# Mutating a minibinder against gamma-glutamylcyclotransferase

The target was gamma-glutamylcyclotransferase from Phreatobacter.

Target sequence: MICFAYGTNMSRADMARRAPGARAVGIGRLAGHRLVVTRAGYLSVRRAPGGMVHGVLWRLTPRDLVRLDAYEGVGPGGYRRAVRPVLTAGGARAAIVYHGGRTVAGARLLRHPFEEAVLASAISWHLPVAALTGLRRLARNGFRG

Starting binder sequence: MEEERVRLVARIVSRLIRVYEDAKDFLKEVAKRRGLSPERVEAIEEVIDEIFEEPFEELDKLT

Computed backbone of the complex, before any changes:
């Protein structure tokens, strides 16, 4: 099964620890969504017409899904899963998207080491400049509801 | 057509994940009631994981 990562799960090192059987597929885009910042300062996504979120696609084993669910804290008050179309150079893919947490206006992305890890991963995968600009904006200005 | 097909595949994947989770949850219930050892639970989980690996891989190819 395919998972779409837009935060620290884009990190090859972090993903190797969290989901050892995961294999990189490539980069992708989640249309109709935008990045948001949770109250705790982590990233999530929310539906937003005309929005776009850039990230990385991973192929997971069934056991890796269980491991990621535990890492993401899937359940009440934690993150949730949805399966959504994600656009790639080779066409659209059905991918798992983790989302959740409460969002608040003015929430700021946690700085070290979270922001650095996300930006480093985005650069390492050669995500478009628009993706880097969006991440930096969230880190400096916070989420604007 | 491509958009409609991927949305259908996404719905199917979502349902298959639920079936997989139900199998795991049922195993947890049986393990608690019957006092299954951790080693036996792990062996059964491996079988569940193996059974579900191929259907998920095949669905990945449909996009």
């Amino acid at each position: 099964m395919i998972c779409f990562a837009y935060g620290t799960n884009m990190s090859r090192a972090d993903m190797a620890r969290r989901a050892p059987g995961a294999r990189a597929v490539g980069i992708g885009r989640l249309a109709g969504h935008r990045l948001v910042v949770t109250r705790a300062g982590y990233l999530s996504v929310r539906r937003a017409p005309g929005g776009m979120v850039h990230g990385v696609l991973w192929r997971l084993t069934p056991r890796d899904l269980v491991r990621l669910d535990a890492y993401e804290g899937v359940g009440p008050g934690g993150y949730r899963r949805a399966v959504r179309p994600v656009l790639t150079a080779g066409g659209a893919r059905a991918a798992i998207v983790y989302h959740g947490g409460r969002t608040v206006a003015g929430a700021r992305l946690l700085r070290h080491p979270f922001e650095e890890a996300v930006l480093a991963s985005a650069i390492s995968w050669h995500l478009p400049v628009a993706a880097l600009t969006g991440l930096r904006r969230l880190a400096r200005n916070g989420f604007r509801g | 057509m491509e958009e409609e097909r991927v949305r259908l595949v996404a719905r199917i994947v979502s349902r298959l994940i639920r079936v997989y989770e139900d199998a795991k949850d049922f195993l947890k219930e049986v393990a608690k009631r019957r006092g299954l050892s951790p080693e036996r639970v792990e062996a059964i989980e491996e079988v569940i994981d193996e059974i579900f690996e191929e259907p998920f891989e095949e669905l990945d190819k449909l996009t």

All the structures and binding effects described here were predicted by computation, and none was measured.

## Round 1: Arg7His/Asp49Ile

Versus the parent sequence, Arg7His/Asp49Ile was predicted to bind worse. Binder Arg7, on helix 1, had only grazed target Pro85, whereas Asp49, on helix 2, had formed a salt bridge with target Arg63. The variant could not be placed reliably on the target. Losing that charge pair was a plausible cause, though the two mutations were not separated.

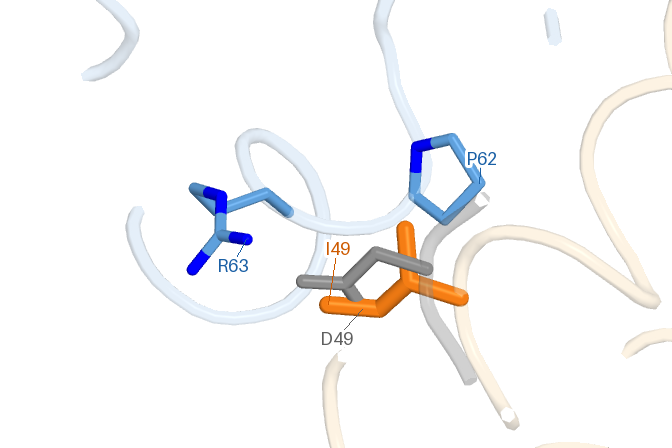
Asp49Ile beside target Pro62 and Arg63, with the old side chain gray, the new one orange and the target's residues blue. The close-ups each come from a single predicted structure, whose polar contacts are dashed; the text counts only contacts that most of the models share.

## Round 2: Glu42Asp/Asp49Tyr

The predicted effect of Glu42Asp/Asp49Tyr on binding was strongly negative. Both original helix 2 carboxylates had paired with target Arg63. Aspartate kept the charge at 42 on a shorter arm, while tyrosine replaced the charge at 49 with a bulky ring. No dependable complex emerged, so any part played by Arg63 remained an inference.

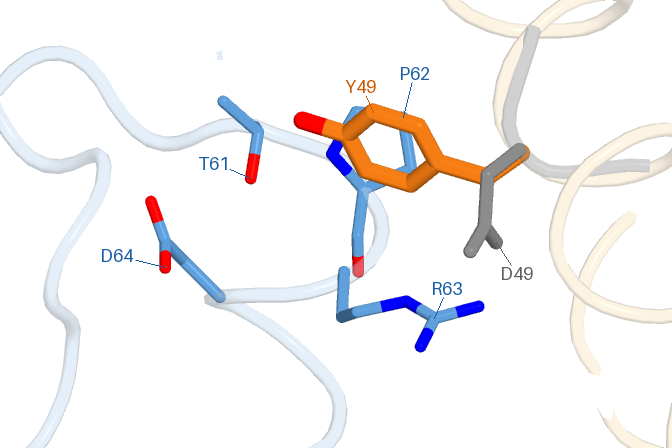
Asp49Tyr laid onto the earlier design's pose, with target Thr61, Pro62, Arg63 and Asp64.

## Round 3: Glu42Lys

The thing to know about Glu42Lys is that it left the modelled interaction with the target about the same. The lysine gave up the salt bridge to target Arg63 and found no lasting partner. Elsewhere, binder Asp60 settled against target Arg59, and binder Ser14 lost its packing with target Val83. Tolerance of a charge reversal suggested that the Glu42 bridge was dispensable, and that Asp49Tyr was the likelier culprit in round 2. The parent was kept.

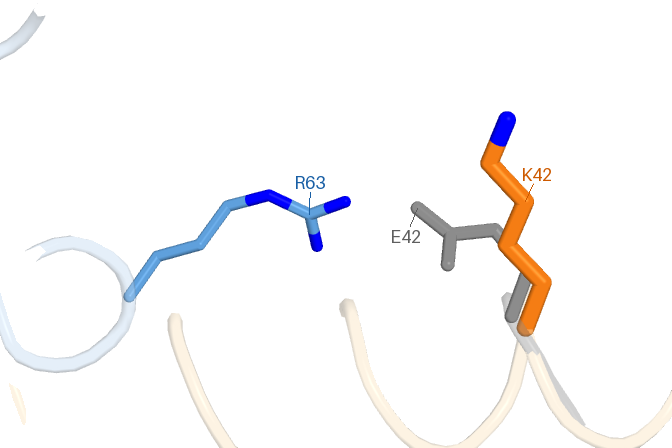
Glu42Lys shown with target Arg63.

## Round 4: Asp49Asn/Phe52Arg

Compared with the parent sequence, Asp49Asn/Phe52Arg was expected to bind far worse. Asparagine preserved the shape of binder Asp49 but not the charge that paired with target Arg63. Arginine put a positive charge into the same neighborhood, where binder Phe52 had brushed target Pro62. Either could have done harm, and the model offered no trustworthy arrangement to inspect.

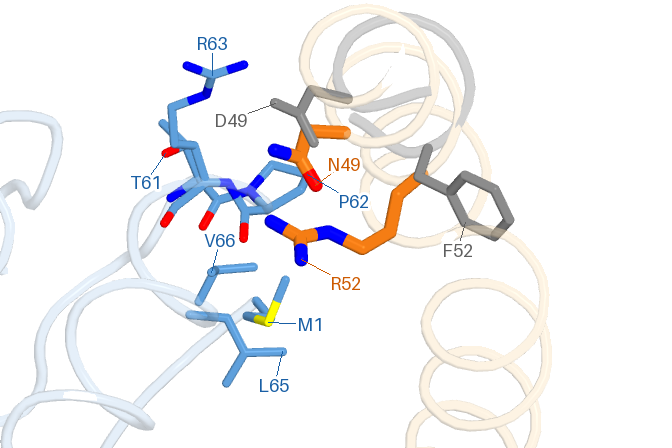
Asp49Asn/Phe52Arg laid onto the earlier design's pose, with target Met1, Thr61, Pro62, Arg63, Leu65 and Val66.

## Round 5: Glu46Tyr/Asp60Glu

The computed effect of Glu46Tyr/Asp60Glu was a large loss of binding. Binder Glu46 had been marginal, just reaching target Arg63. Asp60, near the end of helix 2, had hydrogen-bonded to the backbone of target Met1, rested against Ile2 and formed a salt bridge with Arg59. An extra methylene may have spoiled that fit, but the variant's placement was uncertain and the tyrosine could not be excluded.

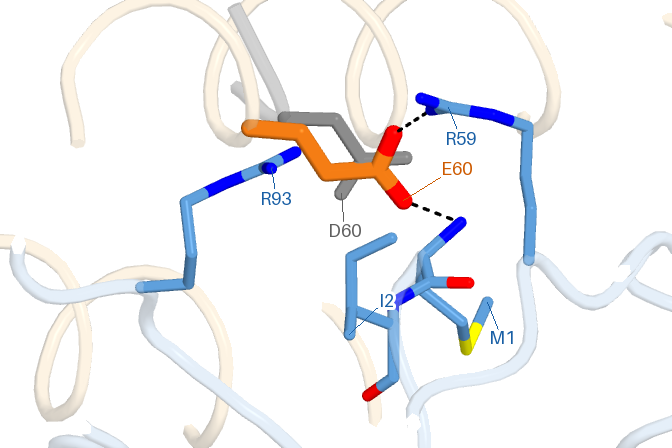
Asp60Glu with target Met1, Ile2, Arg59 and Arg93.

## Round 6: Glu2Pro

Glu2Pro turned out to leave the predicted interaction essentially alone. Binder Glu2 had hydrogen-bonded to the backbone of target Ala92, and proline made no persistent contact. A bond at the fraying tip of helix 1 was probably worth little, and proline is usually tolerated in a helix's first turn. The mutation was not carried forward.

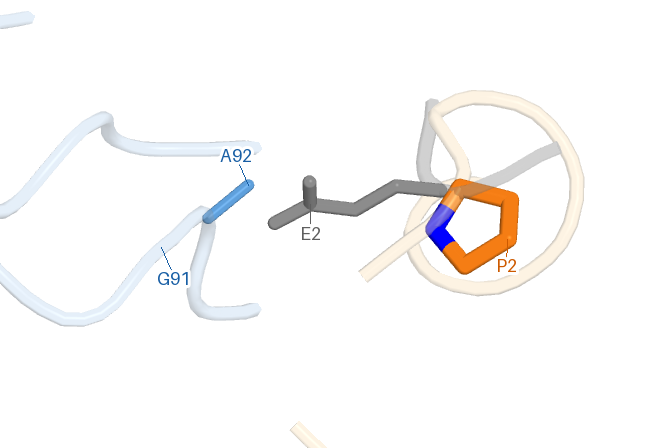
Glu2Pro beside target Gly91 and Ala92.

## Round 7: Phe56Trp/Asp60Pro

Against the parent sequence, Phe56Trp/Asp60Pro bound far worse in the prediction, which found no convincing binding mode. Binder Phe56 had leaned on target Met1, and tryptophan needed more room. Proline removed the carboxylate that reached target Arg59 and, lacking an amide hydrogen, may also have distorted the end of helix 2.

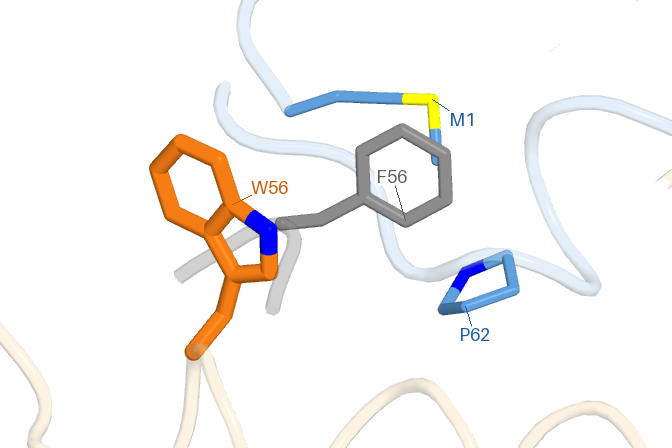
Phe56Trp laid onto the earlier design's pose, with target Met1 and Pro62.

## Round 8: Ser14Gly/Glu21Phe

The effect of Ser14Gly/Glu21Phe on predicted binding was strongly positive. On helix 1, Glu21 had formed a salt bridge with target Arg81, but at the price of sitting near the like-charged Asp69. Phenylalanine removed that conflict and lay against target Leu65, Val66, Asp69 and Arg81, while binder Ile17 also gained contact with Arg81. Gly14 retained only a trace of the serine's contact with target Val83.

The contacts pointed to the ring covering a largely nonpolar patch as the source of the gain, although neither mutation was tested alone. This variant became the parent sequence.

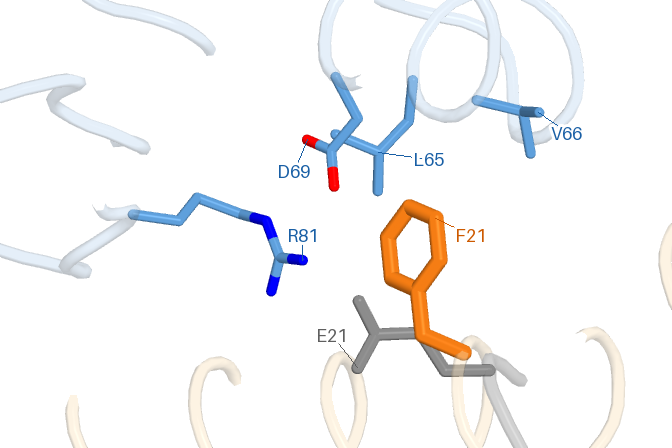
Glu21Phe among target Leu65, Val66, Asp69 and Arg81.

## Round 9: Phe21Gln/Asp60Gln

What mattered about Phe21Gln/Asp60Gln was that it weakened the computed interaction. Binder Gln21 only skimmed target Asp69 and Arg81, abandoning Leu65 and Val66, although binder Tyr20 picked up Leu65. Gln60 stayed against target Ile2 and hydrogen-bonded to the backbone of Ala94, but lost the salt bridges that Asp60 made to Arg59 and Arg93 in this parent. Neutral amides apparently could not cover for the ring, the charge or both.

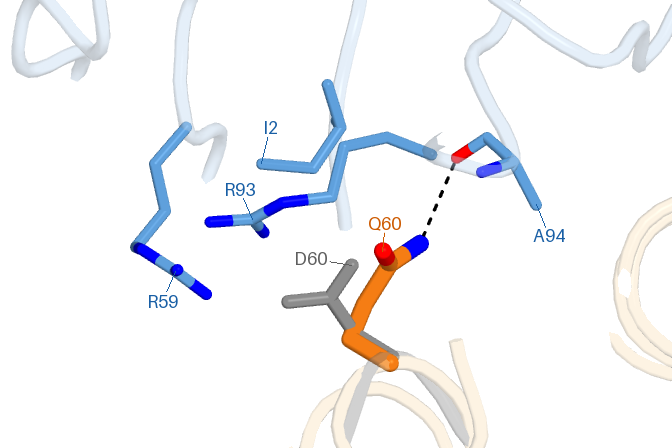
Asp60Gln with target Ile2, Arg59, Arg93 and Ala94.

## Round 10: Glu3Tyr/Val6Ala

Versus the parent sequence, Glu3Tyr/Val6Ala was predicted to bind better. Binder Glu3 had had no stable partner, whereas tyrosine lay across target Pro85 and Leu87, extending the nonpolar interface at the start of helix 1. Ala6 kept the valine's contacts with target Pro85 and Ala92 but not Arg93. Farther off, binder Asp60 engaged target Met1, including its backbone, and lost its bridge to Arg93.

The ring probably buried useful surface, and alanine may have let the helix sit closer. Both mutations were carried forward.

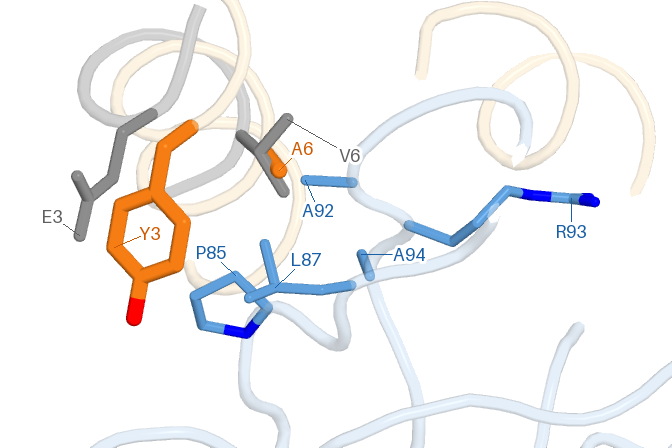
Glu3Tyr/Val6Ala with target Pro85, Leu87, Ala92, Arg93 and Ala94.

## Round 11: Phe52Tyr/Phe56Trp

The modelled effect of Phe52Tyr/Phe56Trp on binding was negative. Binder Tyr52 lost the phenylalanine's faint contact with target Pro62. Trp56 reached beyond target Met1 to Thr61, Pro62 and Leu65 and hydrogen-bonded to the backbone of Leu60, yet binder Asp49 and Glu53 both came away from Pro62. The larger ring may have gained its own contacts by displacing helix 2, which would also fit round 7.

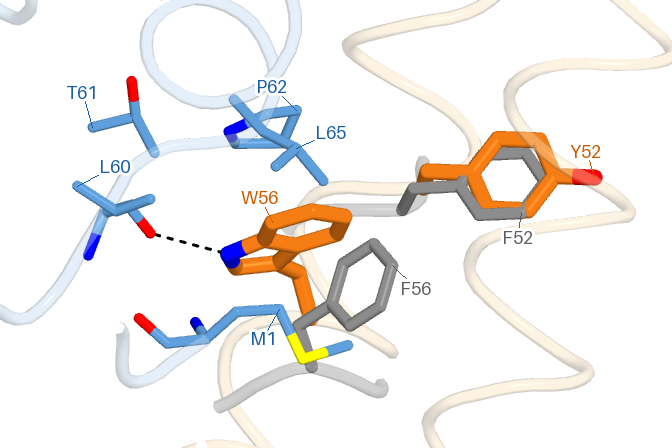
Phe52Tyr/Phe56Trp with target Met1, Leu60, Thr61, Pro62 and Leu65.

## Round 12: Lys24Leu

The thing to know about Lys24Leu is that it strengthened the predicted interaction. Lys24, on helix 1, had held a positive charge close to target Arg63, while leucine made only light contact with Arg63 and Val66. Binder Glu45 moved against Arg63 and binder Glu42 lost its bridge to it. With so little new packing from the leucine, relief of repulsion was the likeliest explanation. The variant became the parent sequence.

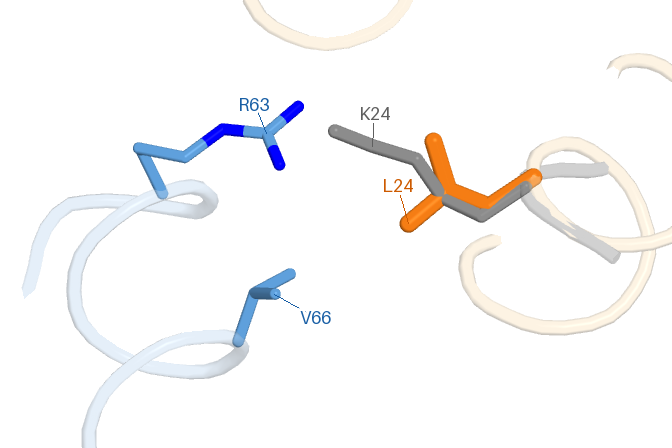
Lys24Leu beside target Arg63 and Val66.

## Round 13: Phe21Leu/Leu24Phe

Relative to the parent sequence, Phe21Leu/Leu24Phe was expected to bind far worse. Binder Leu21 only grazed target Leu65, Val66, Asp69 and Arg81, and Phe24 did no more than brush Arg63. Packing was also lost between binder Ala6, Glu45 and Asp49 and target Pro85, Arg63 and Pro62, respectively. Hydrophobicity alone seemed insufficient at 21, though extra bulk at 24 could also have unseated the binder.

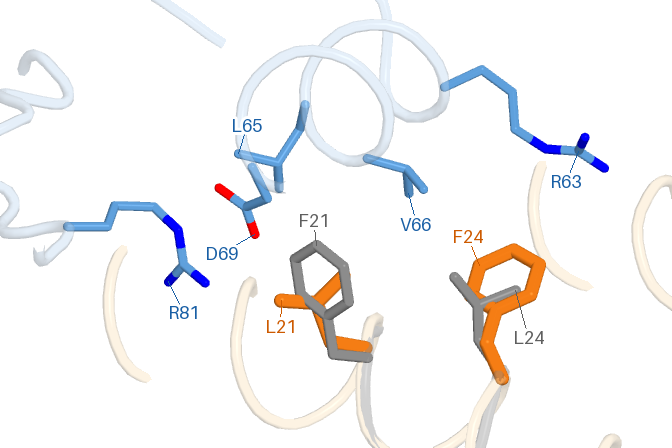
Phe21Leu/Leu24Phe with target Arg63, Leu65, Val66, Asp69 and Arg81.

## Round 14: Glu46Arg/Glu53Asp

The effect of Glu46Arg/Glu53Asp on computed binding was roughly neutral. Neither side chain at binder position 46 held a steady contact, and Asp53 rested on target Pro62 as the glutamate had. Helix 2 thus seemed to tolerate a charge reversal away from the target and a shortening that preserved contact. The parent stood.

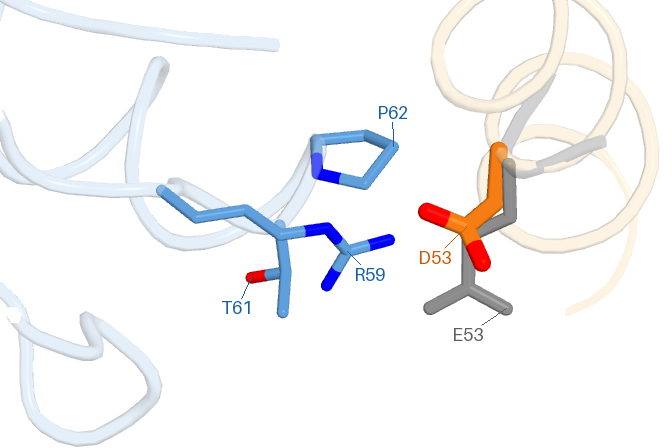
Glu53Asp with target Arg59, Thr61 and Pro62.

## Round 15: Thr63Phe

Thr63Phe proved to weaken the modelled interaction. The binder's C-terminal residue, just beyond helix 2, lay against target Arg93 whether it was threonine or phenylalanine. The ring found no new partner, and the contacts did not explain the loss.

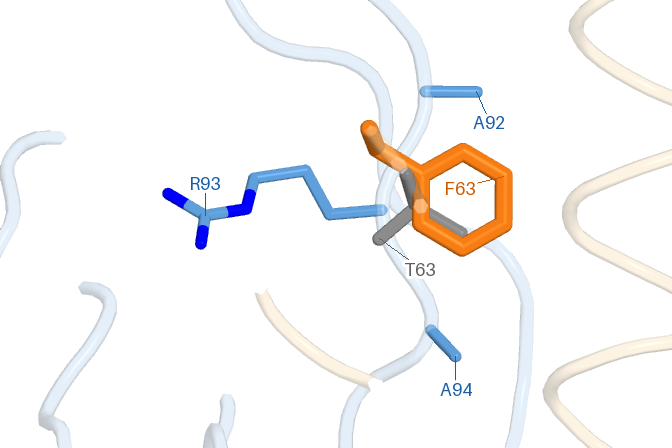
Thr63Phe with target Ala92, Arg93 and Ala94.

## Round 16: Ile17Asp/Glu45Tyr

Versus the parent sequence, Ile17Asp/Glu45Tyr was predicted to bind far worse, and could not be positioned with confidence. Ile17, midway along helix 1, had nestled among target Met1, Leu65, Arg81 and Ile96, while binder Glu45 had lain against target Arg63. Burying a carboxylate in mostly nonpolar surroundings is costly, which made Asp17 the main suspect without clearing Tyr45.

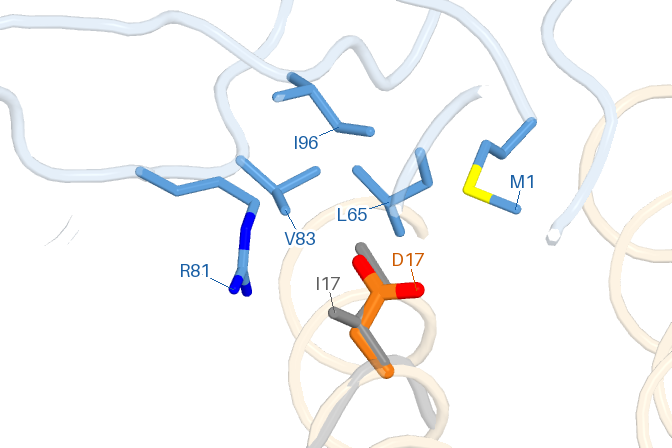
Ile17Asp laid onto the earlier design's pose, with target Met1, Leu65, Arg81, Val83 and Ile96.

## Round 17: Arg7Ala

The predicted effect of Arg7Ala on binding was about neutral. Binder Arg7 had rested against target Pro85, which alanine scarcely reached. That contact apparently added little, in keeping with Asp49Ile having been the more harmful mutation in round 1. Arg7 was retained.

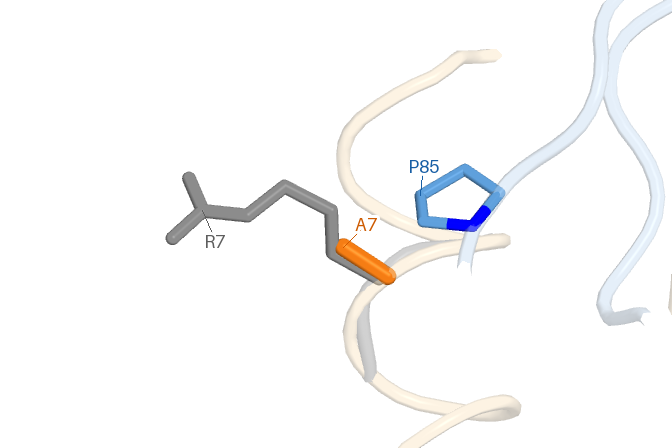
Arg7Ala beside target Pro85.

## Round 18: Ala6Ile/Asp49Glu

The point about Ala6Ile/Asp49Glu was that it weakened the computed interaction. Binder Ile6 added target Ala94 to the alanine's contacts with Pro85, Ala92 and Arg93, and Glu49 kept both target Pro62 and the Arg63 salt bridge. However, binder Val9 lost target Ala94, and binder Glu45 lost Arg63. The larger side chains may have crowded their neighbors, but with gains elsewhere too, the contacts gave no firm answer.

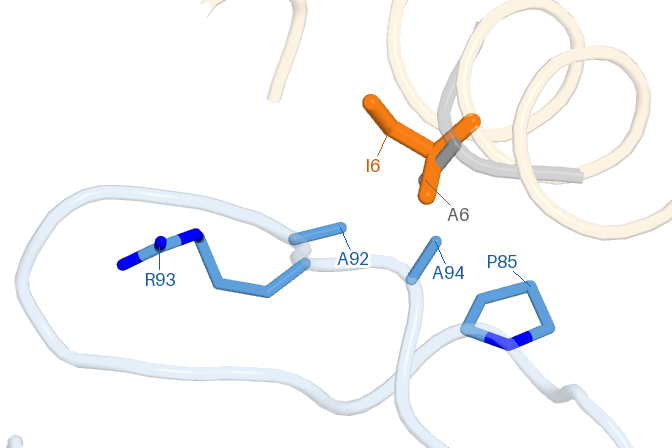
Ala6Ile with target Pro85, Ala92, Arg93 and Ala94.

## Round 19: Glu2Asp/Val13Thr

Set against the parent sequence, Glu2Asp/Val13Thr was expected to bind about equally well. Binder position 2 stayed peripheral, brushing target Gly91 as well as Ala92. Threonine, branched like valine and similar in size, preserved the contact of binder position 13 with target Val83, suggesting that shape was sufficient there. The parent was kept.

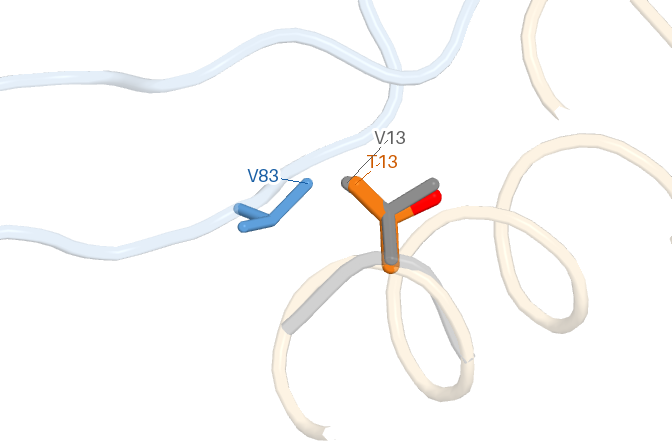
Val13Thr beside target Val83.

## The best design

The best design came from round 12 and carried Glu3Tyr/Val6Ala/Ser14Gly/Glu21Phe/Lys24Leu, all on helix 1. It was predicted to bind far better than the starting design, with a confidently modelled interface.

Final sequence: MEYERARLVARIVGRLIRVYFDALDFLKEVAKRRGLSPERVEAIEEVIDEIFEEPFEELDKLT

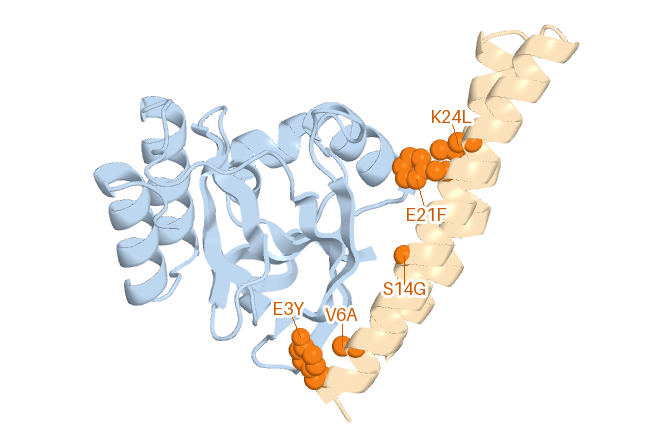
The whole final complex, with the target pale blue, the binder pale orange and the side chains that differ from the start as orange spheres.

## What the target wants from a binder

The predictions favored a largely nonpolar face on helix 1. Binder Phe21 covered target Leu65, Val66 and Arg81, with Ile17 filling the adjoining site and Tyr20 holding target Pro62 through packing and a backbone hydrogen bond. Toward the N terminus, they favored an aromatic at binder position 3 over target Pro85 and Leu87, together with a small residue at 6. Compact side chains at 10 and 13 lined target Val83, and position 24 did better with leucine than with a positive charge beside target Arg63.

On helix 2, they favored aspartates at 49 and 60, facing target Arg63 and Arg59, and phenylalanine at 56 against target Met1. Every variant that replaced one of these fared worse, even with glutamate in place of aspartate, although each carried a second mutation. Binder positions 2, 7, 42, 46 and 53 looked more forgiving.

The changes to avoid, on these predictions, were a charge at 17, loss of the ring at 21, and extra bulk at 6, 56 or the binder's C terminus. A larger side chain could touch more of the target and still belong to a design modelled to bind less well.